Student: The binder covers the N-terminal strand of a rhodanese-like domain-containing protein from Sphingomonas sp., along with nearby helices and a second strand.

The target sequence is: MPKPLLSLTPEAVEARLRQGHALLIDIREDDEFARRHIAGSVSCPLSRFSAAALPERPGIDVVFLCRSGMRTATNAARLAEPVAGQGYVLEGGLD

The starting antibody Fv is: VH: QVQLVESGGGSVQPGRSLRLSCEASGFTFSTALMHWVRQPPGKGLEWVSSILGNDDRIAYADSVKGRFTISRDNARNSLYLQMNSLRLEDTAFYYCAKAATRGLVIILLPKYWGQGTLVTVSS VL: QSVLTQPPSASGTPGQRVTISCSGSSSNIGLNGAYWYQQLPGTAPKLLIYRNNKRPSGVPDRFSGSRSGTSASLAISGLRSEDEADYYCAARDSSSDLAAVFGTGTKVTVL

Modelled complex:
């Protein structure tokens, strides 16, 4: 049974990052990440996404992002599967 | 087309129990975020409980915690609210509601609502 | 459980602009944005605005929303008699992923 992801506003994600309770996972491809990305985000391109690519950090919310939110919505089941608890998506992607 | 139909409302005495049902159609029920929201006659909306469909994650309003139990039956596409130890202040229309989604990403508070079922608690 | 505060009533004449305020906190509107519902007499609520200022398909553009800090506002421009209804703001509550809170409600009367 695929797990749903919960959408978070940019403000909600920022608050969790400031508290050290979240990590942003950028699923865009390497060339997109190299051109522009959110500082502190982790590159895990969708083309090679796996559970091994996710950091092992207990108590940290995993928040996925792409450019617009479309790739995270389309691939939600695959992205959510390796997350131990509830996974999240940054609303609107990179912006 | 999303449809939600509540049933099971009625009149009961304080301290008694009642079970509400919501029959759902037009969407994948097993992964939906579902809500119960109530409205005392002539008064405002009050969130009661929610259940995320795939792993039974549940939340309750403080006013009903310990007395109400939300549950679901995915084989029957049905959402339930078991209401025990009913009080006068539980008198309300009870709505079944579904959050909007974009694929498996849950985006919105309730978007789709049933028509409600009336629960009256009186002595 | 918290509640979002709204004025109990608002009124206007046809064609006027009516605004409804909604006062919340950083743990609800501030972090999670505001939603607005219209409830016509005898009916279930209808979603008018989500995530502060977005309209679902089928909602007229004379309904608009905004958020400033921990407060939100719904505006109805070009007021019509069919806009006479109760209006509720709502937000997710950061106490859990599933919790929600509704406003106290505002009855809009068209004079």
């Amino acid at each position: 049974m695929p797990k749903p992801l919960l959408s978070l506003t940019p403000e909600a994600v920022e608050a969790r990052l400031r508290q050290g309770h979240a990590l942003l996972i950028d699923i865009r491809e390497d060339d997109e990440f190299a051109r522009r990305h959110i500082a502190g985000s982790v590159s895990c391109p969708l083309s090679r996404f796996s559970a091994a690519a996710l950091p092992e950090r207990p108590g940290i919310d995993v928040v996925f992002l792409c450019r617009s939110g479309m790739r995270t919505a389309t691939n939600a089941a695959r992205l959510a599967e390796p997350v131990a608890g509830q996974g999240y998506v940054l609303e609107g992607g990179l912006d | 087309q999303v449809q939600l139909v509540e049933s099971g409302g009625g009149s009961v005495q304080p301290g008694r129990s009642l079970r509400l049902s919501c029959e759902a159609s037009g969407f994948t029920f097993s992964t939906a975020l579902m809500h119960w929201v109530r409205q005392p006659p002539g008064k405002g909306l009050e969130w009661v409980s929610s259940i995320l469909g795939n792993d039974d994650r549940i939340a309750y309003a403080d006013s009903v915690k310990g007395r109400f139990t939300i549950s679901r039956d995915n084989a029957r596409n049905s959402l339930y609210l078991q209401m025990n130890s009913l009080r006068l202040e539980d008198t309300a229309f009870y709505y079944c509601a579904k959050a909007a989604t974009r694929g498996l990403v849950i985006i919105l508070l309730p978007k789709y609502w049933g028509q409600g079922t009336l629960v009256t608690v009186s002595s | 459980q918290s509640v979002l505060t709204q004025p109990p009533s608002a009124s206007g004449t046809p064609g006027q602009r009516v605004t409804i305020s909604c006062s919340g906190s950083s743990s609800n509107i501030g972090l999670n944005g505001a939603y607005w519902y219209q409830q016509l007499p005898g009916t279930a609520p209808k979603l008018l605005i989500y995530r502060n200022n977005k309209r679902p398909s089928g909602v007229p553009d004379r309904f608009s929303g905004s958020r400033s800090g921990t407060s939100a506002s719904l505006a109805i421009s070009g007021l019509r008699s069919e806009d006479e209804a109760d209006y509720y703001c709502a937000a997710r509550d950061s106490s859990s992923d599933l919790a929600a809170v509704f406003g106290t409600g505002t009855k809009v009367t068209v004079l």

How should I read the results?

Tutor: Every structure and outcome here is computed, and none is measured. H: and L: mark the binder's heavy and light chains, each numbered sequentially, and target residues have no prefix. CDR-H3 pairs backbone to backbone with Leu5 and Ser7, while the light chain meets Glu11, Arg16 and Glu91.

Student: The first candidate is L:Leu31→Phe + L:Asn32→Val, in CDR-L1. The leucine rests on Glu11 and hydrogen-bonds to Thr9 through its backbone, and the asparagine grazes Thr9 and Ala12. What happens?

Tutor: It ranks far lower than the start, with no reliable pose. More hydrophobic bulk may suit this polar spot poorly, but neither mutation can be singled out.

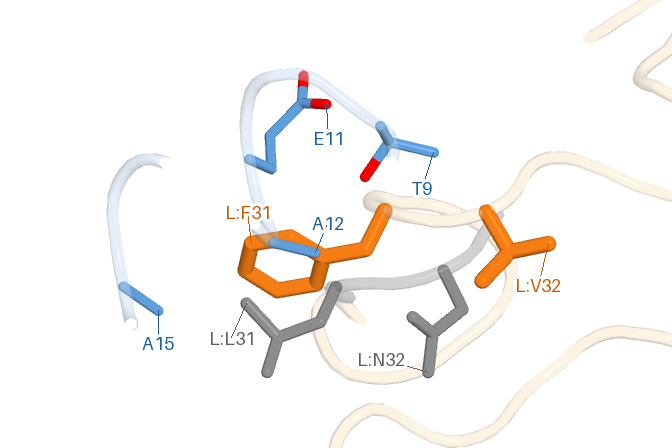
L:Leu31→Phe + L:Asn32→Val beside Thr9, Glu11 and Ala12, with old side chains gray, new ones orange and target residues blue. These views use one predicted model apiece and draw its polar contacts as dashes; the text follows the consensus of the predictions, so the two can differ.

Student: What about H:Arg102→Ile? That CDR-H3 arginine lies against Ala73.

Tutor: This is predicted to weaken binding. The complex becomes uncertain, perhaps because a short, branched side chain lacks arginine's reach and polar tip.

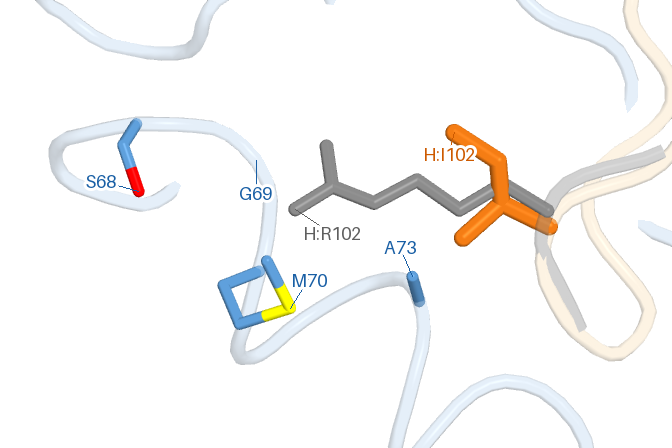
H:Arg102→Ile near Ser68, Met70 and Ala73.

Student: Take H:Arg57→Asn + H:Ile106→Val. The CDR-H2 arginine hydrogen-bonds to Gln86. The CDR-H3 isoleucine touches Pro4 and Leu6, and its backbone pairs with Leu5 and Ser7.

Tutor: That ranks higher and becomes the current lead. H:Asn57 keeps the Gln86 bond, and H:Val106 keeps the pairing and Leu6 but leaves Pro4. Smaller residues may do the same jobs with less strain, though the credit cannot be divided.

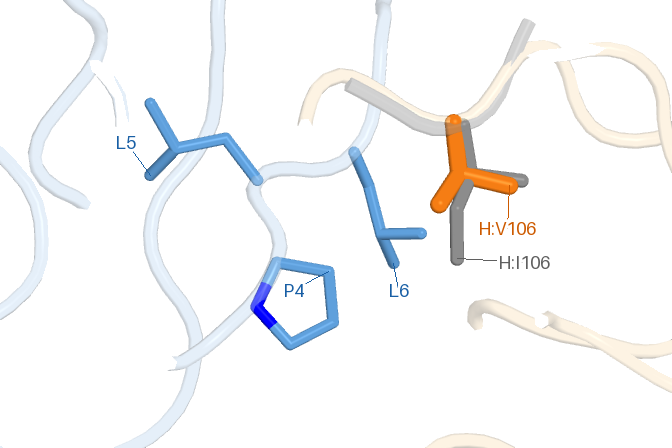
H:Ile106→Val beside Pro4, Leu5 and Leu6.

Student: In CDR-L3, L:Asp97 forms a salt bridge with Arg16, hydrogen-bonds to Tyr88, and sits against Leu6 and Tyr88. How does L:Asp97→Asn fare?

Tutor: It is predicted to bind much more weakly. Asparagine preserves everything except the salt bridge, so the negative charge is probably what matters.

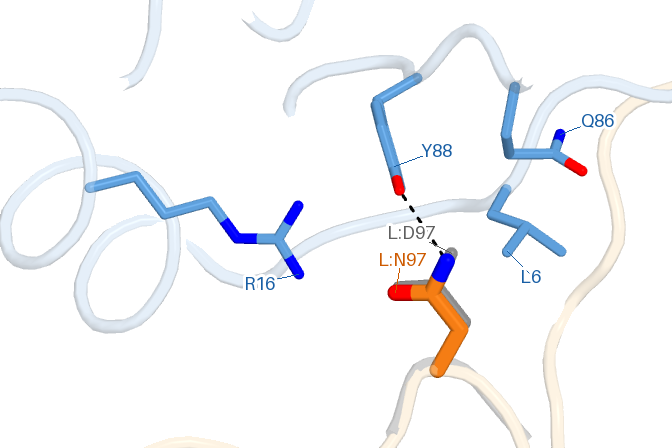
L:Asp97→Asn among Leu6, Arg16 and Tyr88.

Student: And L:Asp97→Leu, replacing that same partner of Arg16 and Tyr88?

Tutor: The candidate is far inferior by the score and has no dependable pose. Leucine offers neither a charge nor a side-chain hydrogen bond, which likely explains the drop.

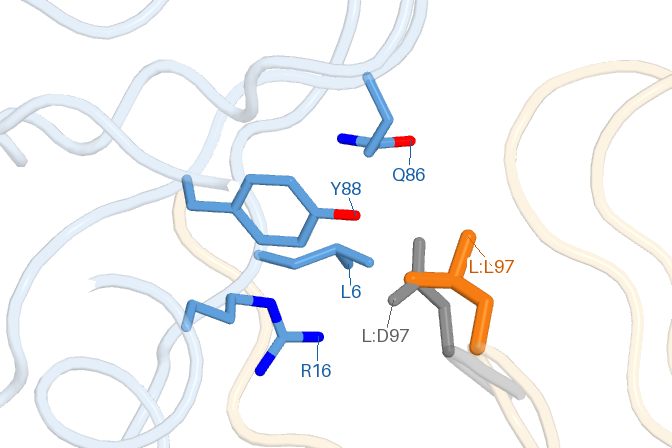
L:Asp97→Leu with Leu6, Arg16 and Tyr88.

Student: Consider L:Asn32→Lys + L:Arg92→Pro. The asparagine skims Thr9 and Ala12, and the CDR-L3 arginine sits near the like-charged Arg16.

Tutor: The pair is predicted to be harmful. The lysine only brushes Thr9, and the proline makes no lasting contact. L:Arg51 gains hydrogen bonds to Ser7, but L:Asp97 stops resting on Tyr88. Proline may distort the loop enough to outweigh any relief from repulsion.

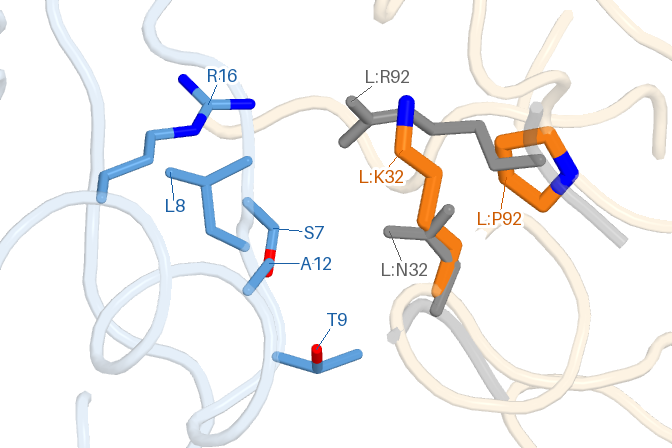
L:Arg92→Pro + L:Asn32→Lys near Thr9, Ala12 and Arg16.

Student: What does H:Leu104→Gly do? This CDR-H3 leucine touches Pro2 and Ala77, with a backbone bond to Leu5.

Tutor: It is predicted to strengthen binding, so it joins the current lead. Glycine keeps the Leu5 bond and adds a backbone bond to Ala73, while H:Val106 now reaches Pro4. Losing the side chain seems to let the loop settle closer to the helix.

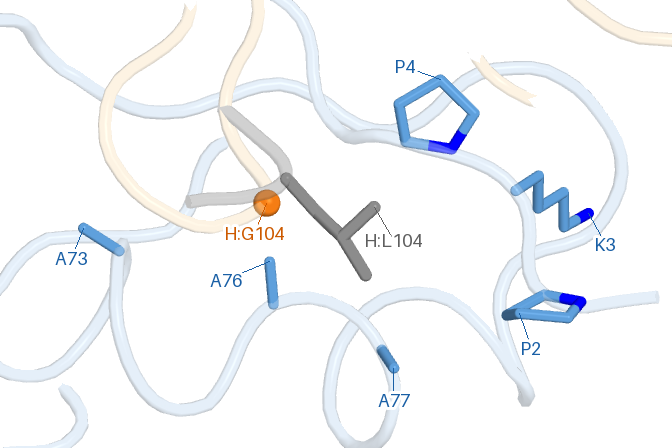
H:Leu104→Gly near Pro2, Ala73 and Ala77.

Student: Next is H:Gly104→Ser + L:Leu31→Tyr + L:Asn32→Asp. The glycine bonds to Leu5 and Ala73, the leucine meets Thr9 and Glu11, and the asparagine is on the fringe of Thr9 and Ala12.

Tutor: This ranks far lower, and no trustworthy complex emerges. Serine could crowd the close backbone approach, or an aromatic ring at L:31 could fit badly, but the effects are entangled.

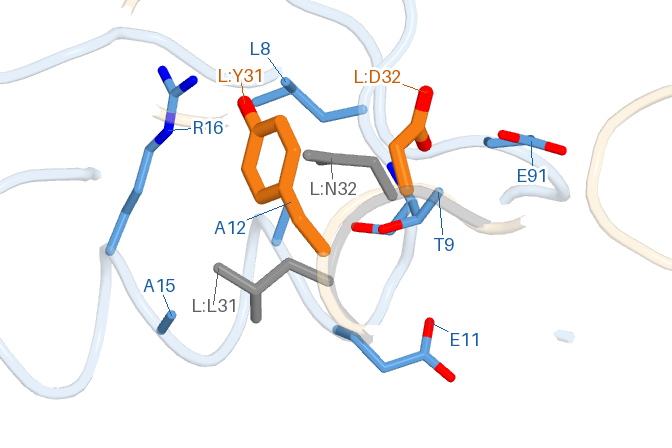
L:Leu31→Tyr + L:Asn32→Asp laid onto the earlier design's pose, near Thr9, Glu11 and Ala12.

Student: How about H:Leu52→Arg + H:Val106→Tyr? The CDR-H2 leucine and the valine both lie on Pro4 and Leu6, and the valine also pairs with the strand.

Tutor: Predicted binding is much weaker, with the placement unresolved. A charge and a large ring may be too much for this small hydrophobic patch.

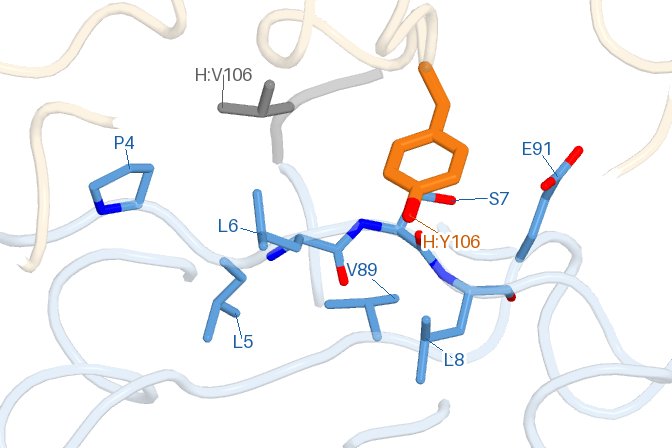
H:Val106→Tyr laid onto the earlier design's pose, beside Pro4, Leu5, Leu6 and Ser7.

Student: Then comes H:Ala100→Gly + H:Ile107→Tyr + L:Leu31→Glu. Neither CDR-H3 residue has a stable contact, while the leucine touches Glu11 and bonds to Thr9.

Tutor: The combination is predicted to be harmless, ranking about level, so the current lead stays. The tyrosine reaches Ser7 and Glu91, and the glycine makes no steady contact. The glutamate keeps the backbone bond to Thr9 but leaves Glu11. Gains and losses may cancel.

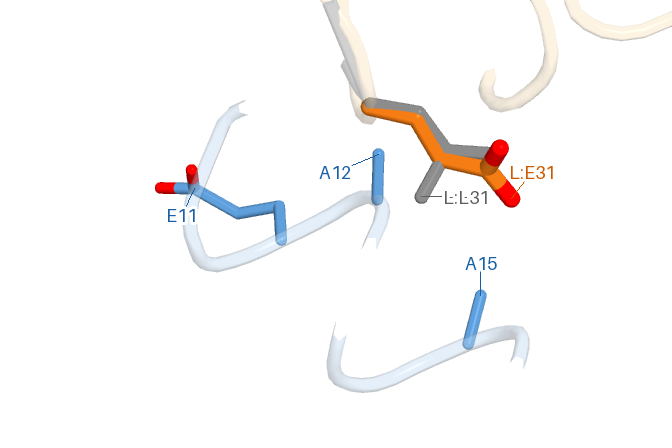
L:Leu31→Glu near Glu11, Ala12 and Ala15.

Student: Suppose it is H:Ile107→Tyr + L:Leu31→Glu + L:Ala99→Gly. That CDR-L3 alanine, like the isoleucine, has no regular target partner, and the leucine still meets Thr9 and Glu11.

Tutor: The ranking is essentially unchanged, and nothing is carried forward. The tyrosine again meets Ser7 and Glu91, and the glutamate's backbone bonds to Ala12 as well as Thr9. The glycine stays out of contact, and H:Val105 loses Leu5, possibly offsetting the additions.

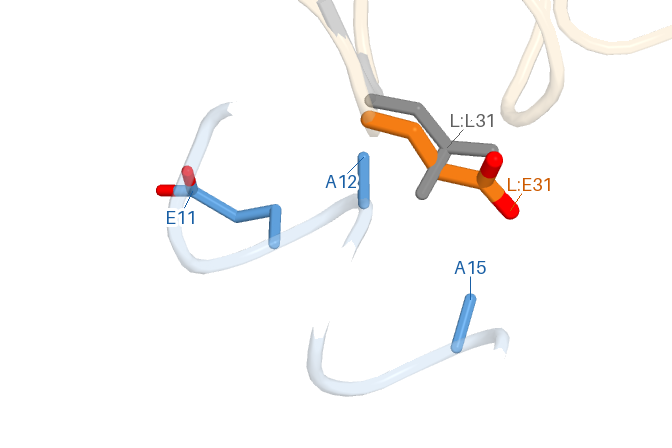
L:Leu31→Glu with Glu11, Ala12 and Ala15.

Student: And H:Thr101→Ser + H:Ile107→Tyr + L:Leu31→Glu? The CDR-H3 threonine and the isoleucine lack steady contacts, and the leucine sits at Thr9 and Glu11.

Tutor: This candidate is superior by the score, and all three mutations enter the current lead. The tyrosine lies on Ser7 and Glu91, the glutamate keeps the Thr9 bond, and the serine finds no partner. Meanwhile H:Val105 loses Leu5, H:Val106 loses Pro4 and H:Leu108 loses Leu6, so contacts do not explain the gain. Serine might ease the loop's shape, but it is not tested alone.

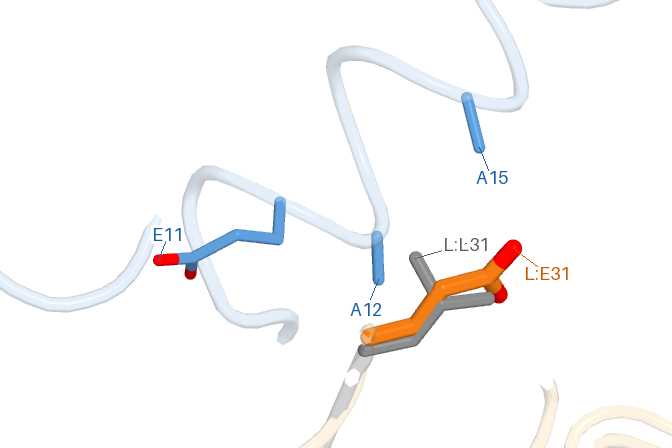
L:Leu31→Glu alongside Glu11, Ala12 and Ala15.

Student: What of H:Arg102→Ser + L:Gly30→Pro + L:Leu98→Phe? The arginine now bonds to the Ser68 backbone besides touching Ala73. The CDR-L1 glycine grazes Glu11, and the CDR-L3 leucine grazes Leu6.

Tutor: Together they are predicted to be very harmful. The proline's backbone bonds to Thr9, the phenylalanine meets Gln86, and L:Asn32 bonds to Ser7. However, the serine loses Ser68 and scarcely reaches Ala73, and H:Tyr107 leaves Glu91. Losing the arginine is a plausible cause, given the isoleucine result.

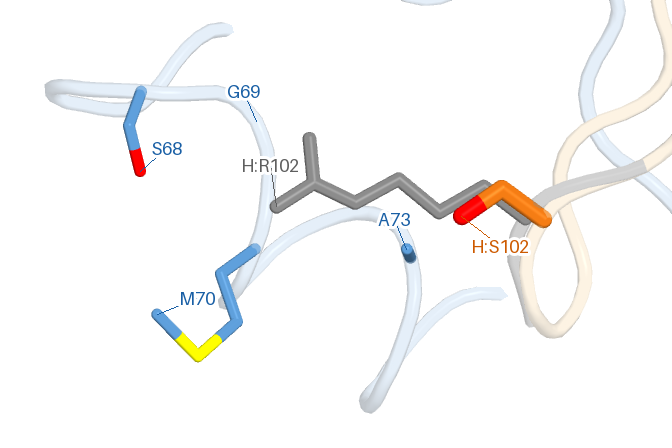
H:Arg102→Ser near Ser68, Met70 and Ala73.

Student: Now H:Leu52→Arg + H:Tyr107→Lys. The leucine covers Pro4 and Leu6, and the tyrosine covers Ser7 and Glu91.

Tutor: It ranks far below the current lead, without a credible pose. Lysine might in principle pair with Glu91, but arginine again puts a charge on a hydrophobic patch, which may dominate.

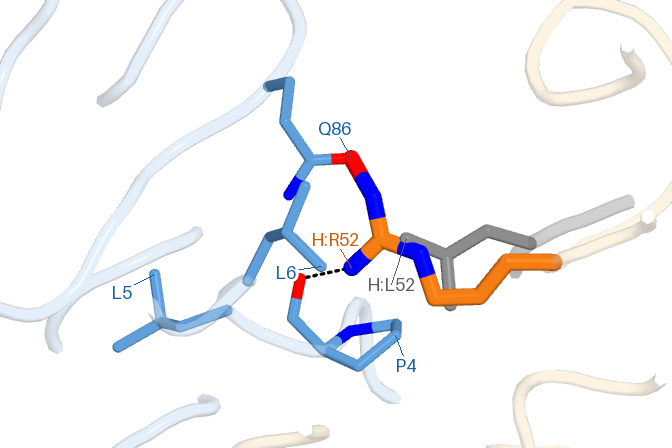
H:Leu52→Arg beside Pro4, Leu6 and Gln86.

Student: How does L:Arg51→Leu + L:Asp97→Asn compare? The CDR-L2 arginine touches Thr9 and forms salt bridges with Glu11 and Glu91. The aspartate holds Arg16, Tyr88 and Leu6.

Tutor: Binding is predicted to weaken. The leucine merely rests on Glu91, and the asparagine retains only Tyr88. H:Tyr107 gains a hydrogen bond to Glu91, apparently too little to replace the lost salt bridges.

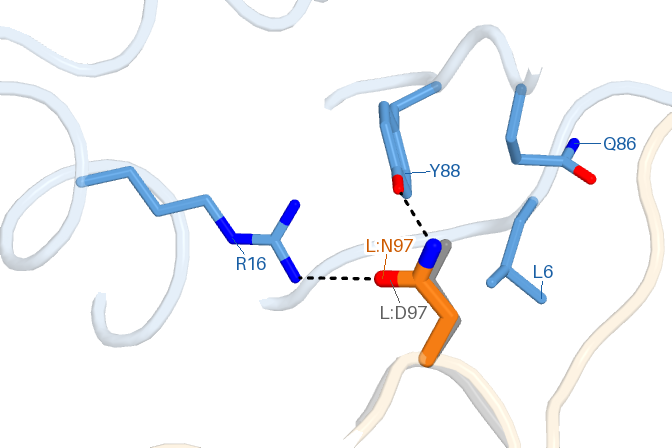
L:Asp97→Asn near Leu6, Arg16 and Tyr88.

Student: What about H:Gly53→Tyr + H:Val106→Phe? The CDR-H2 glycine just reaches Pro4, while the valine touches Leu6 and pairs with Leu5 and Ser7.

Tutor: That is greatly inferior by the score, and its pose is uncertain. As with tyrosine at H:106, aromatic bulk may obstruct the strand pairing, though both candidates carry another mutation.

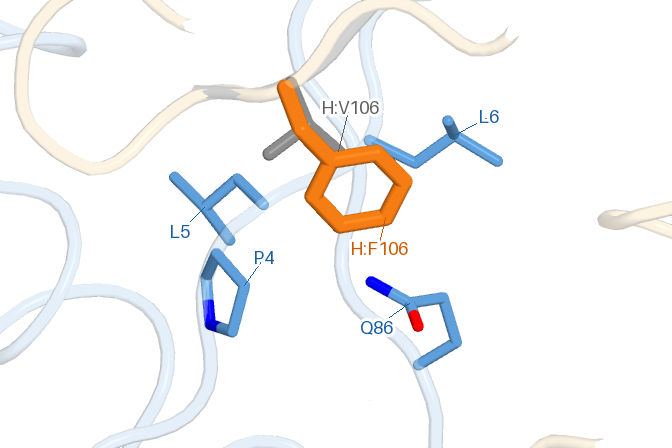
H:Val106→Phe beside Pro4, Leu5 and Leu6.

Student: Does L:Asp97→Leu behave differently in the current lead, where the aspartate still engages Arg16, Tyr88 and Leu6?

Tutor: It ranks lower, though less drastically than before. Leucine settles against Leu6, Gln86 and Tyr88, but the salt bridge and hydrogen bond vanish, and H:Arg102 loses Ser68. Nonpolar contact seems a poor substitute for the charge.

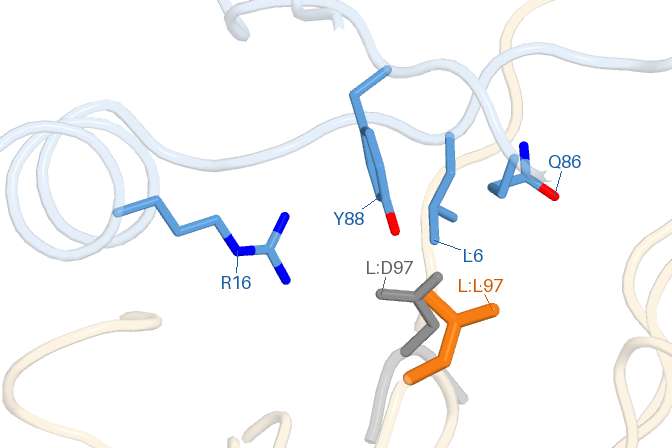
L:Asp97→Leu among Leu6, Arg16, Gln86 and Tyr88.

Student: Take H:Leu52→His + H:Tyr107→Ser + L:Arg92→Val. The leucine lies on Pro4 and Leu6, the tyrosine on Ser7 and Glu91, and the arginine near Arg16.

Tutor: This is predicted to bind far more weakly, with no convincing placement. A more polar residue at H:52 and lost tyrosine contacts could both contribute, and removing the like charge does not rescue it.

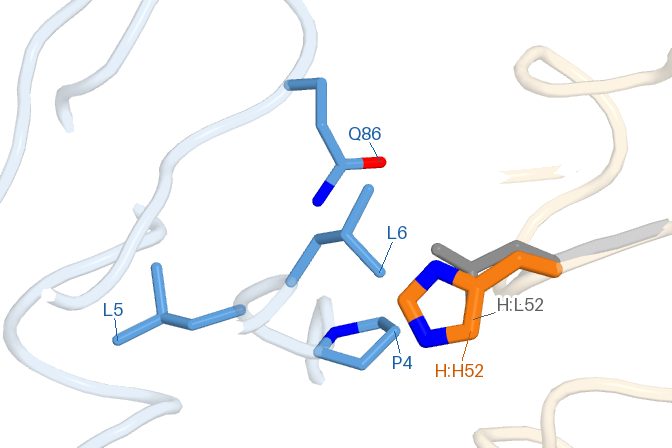
H:Leu52→His laid onto the earlier design's pose, near Pro4, Leu6 and Gln86.

Student: Which design comes out best overall?

Tutor: The one carrying H:Arg57→Asn + H:Thr101→Ser + H:Leu104→Gly + H:Ile106→Val + H:Ile107→Tyr + L:Leu31→Glu. It ranks far higher than the start, although its predicted interface is only moderately confident.

Its sequence is: VH: QVQLVESGGGSVQPGRSLRLSCEASGFTFSTALMHWVRQPPGKGLEWVSSILGNDDNIAYADSVKGRFTISRDNARNSLYLQMNSLRLEDTAFYYCAKAASRGGVVYLLPKYWGQGTLVTVSS VL: QSVLTQPPSASGTPGQRVTISCSGSSSNIGENGAYWYQQLPGTAPKLLIYRNNKRPSGVPDRFSGSRSGTSASLAISGLRSEDEADYYCAARDSSSDLAAVFGTGTKVTVL

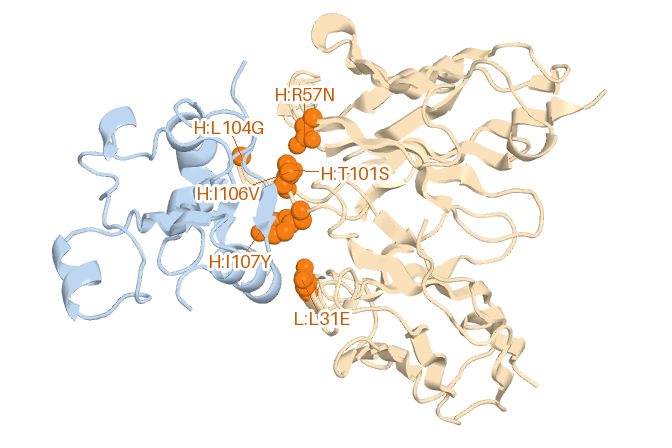
The final complex, with the target pale blue, the binder pale orange and side chains that differ from the start as orange spheres.

Student: So what does this target want from a binder?

Tutor: The predictions favor a CDR-H3 that lies close along Leu5 to Ser7, with glycine at H:104 and a compact hydrophobic residue such as valine at H:106. H:Val105 sits against Ser7, Ala73 and Val89, and leucine at H:52 covers Pro4 and Leu6. Tyrosine fits at H:107, though its own benefit is unproven.

Around that core, they favor aspartate at L:97 facing Arg16 and arginine at H:102 reaching Ser68 and Ala73. Less directly, they support arginine at L:51 for Glu11 and Glu91, and a hydrogen-bonding residue at H:57 for Gln86.

The clearest things to avoid are neutralizing L:97 and shortening H:102. On the weaker evidence of combined mutations, the predictions also disfavor aromatic rings at H:106 or L:31, and charged or polar residues at H:52.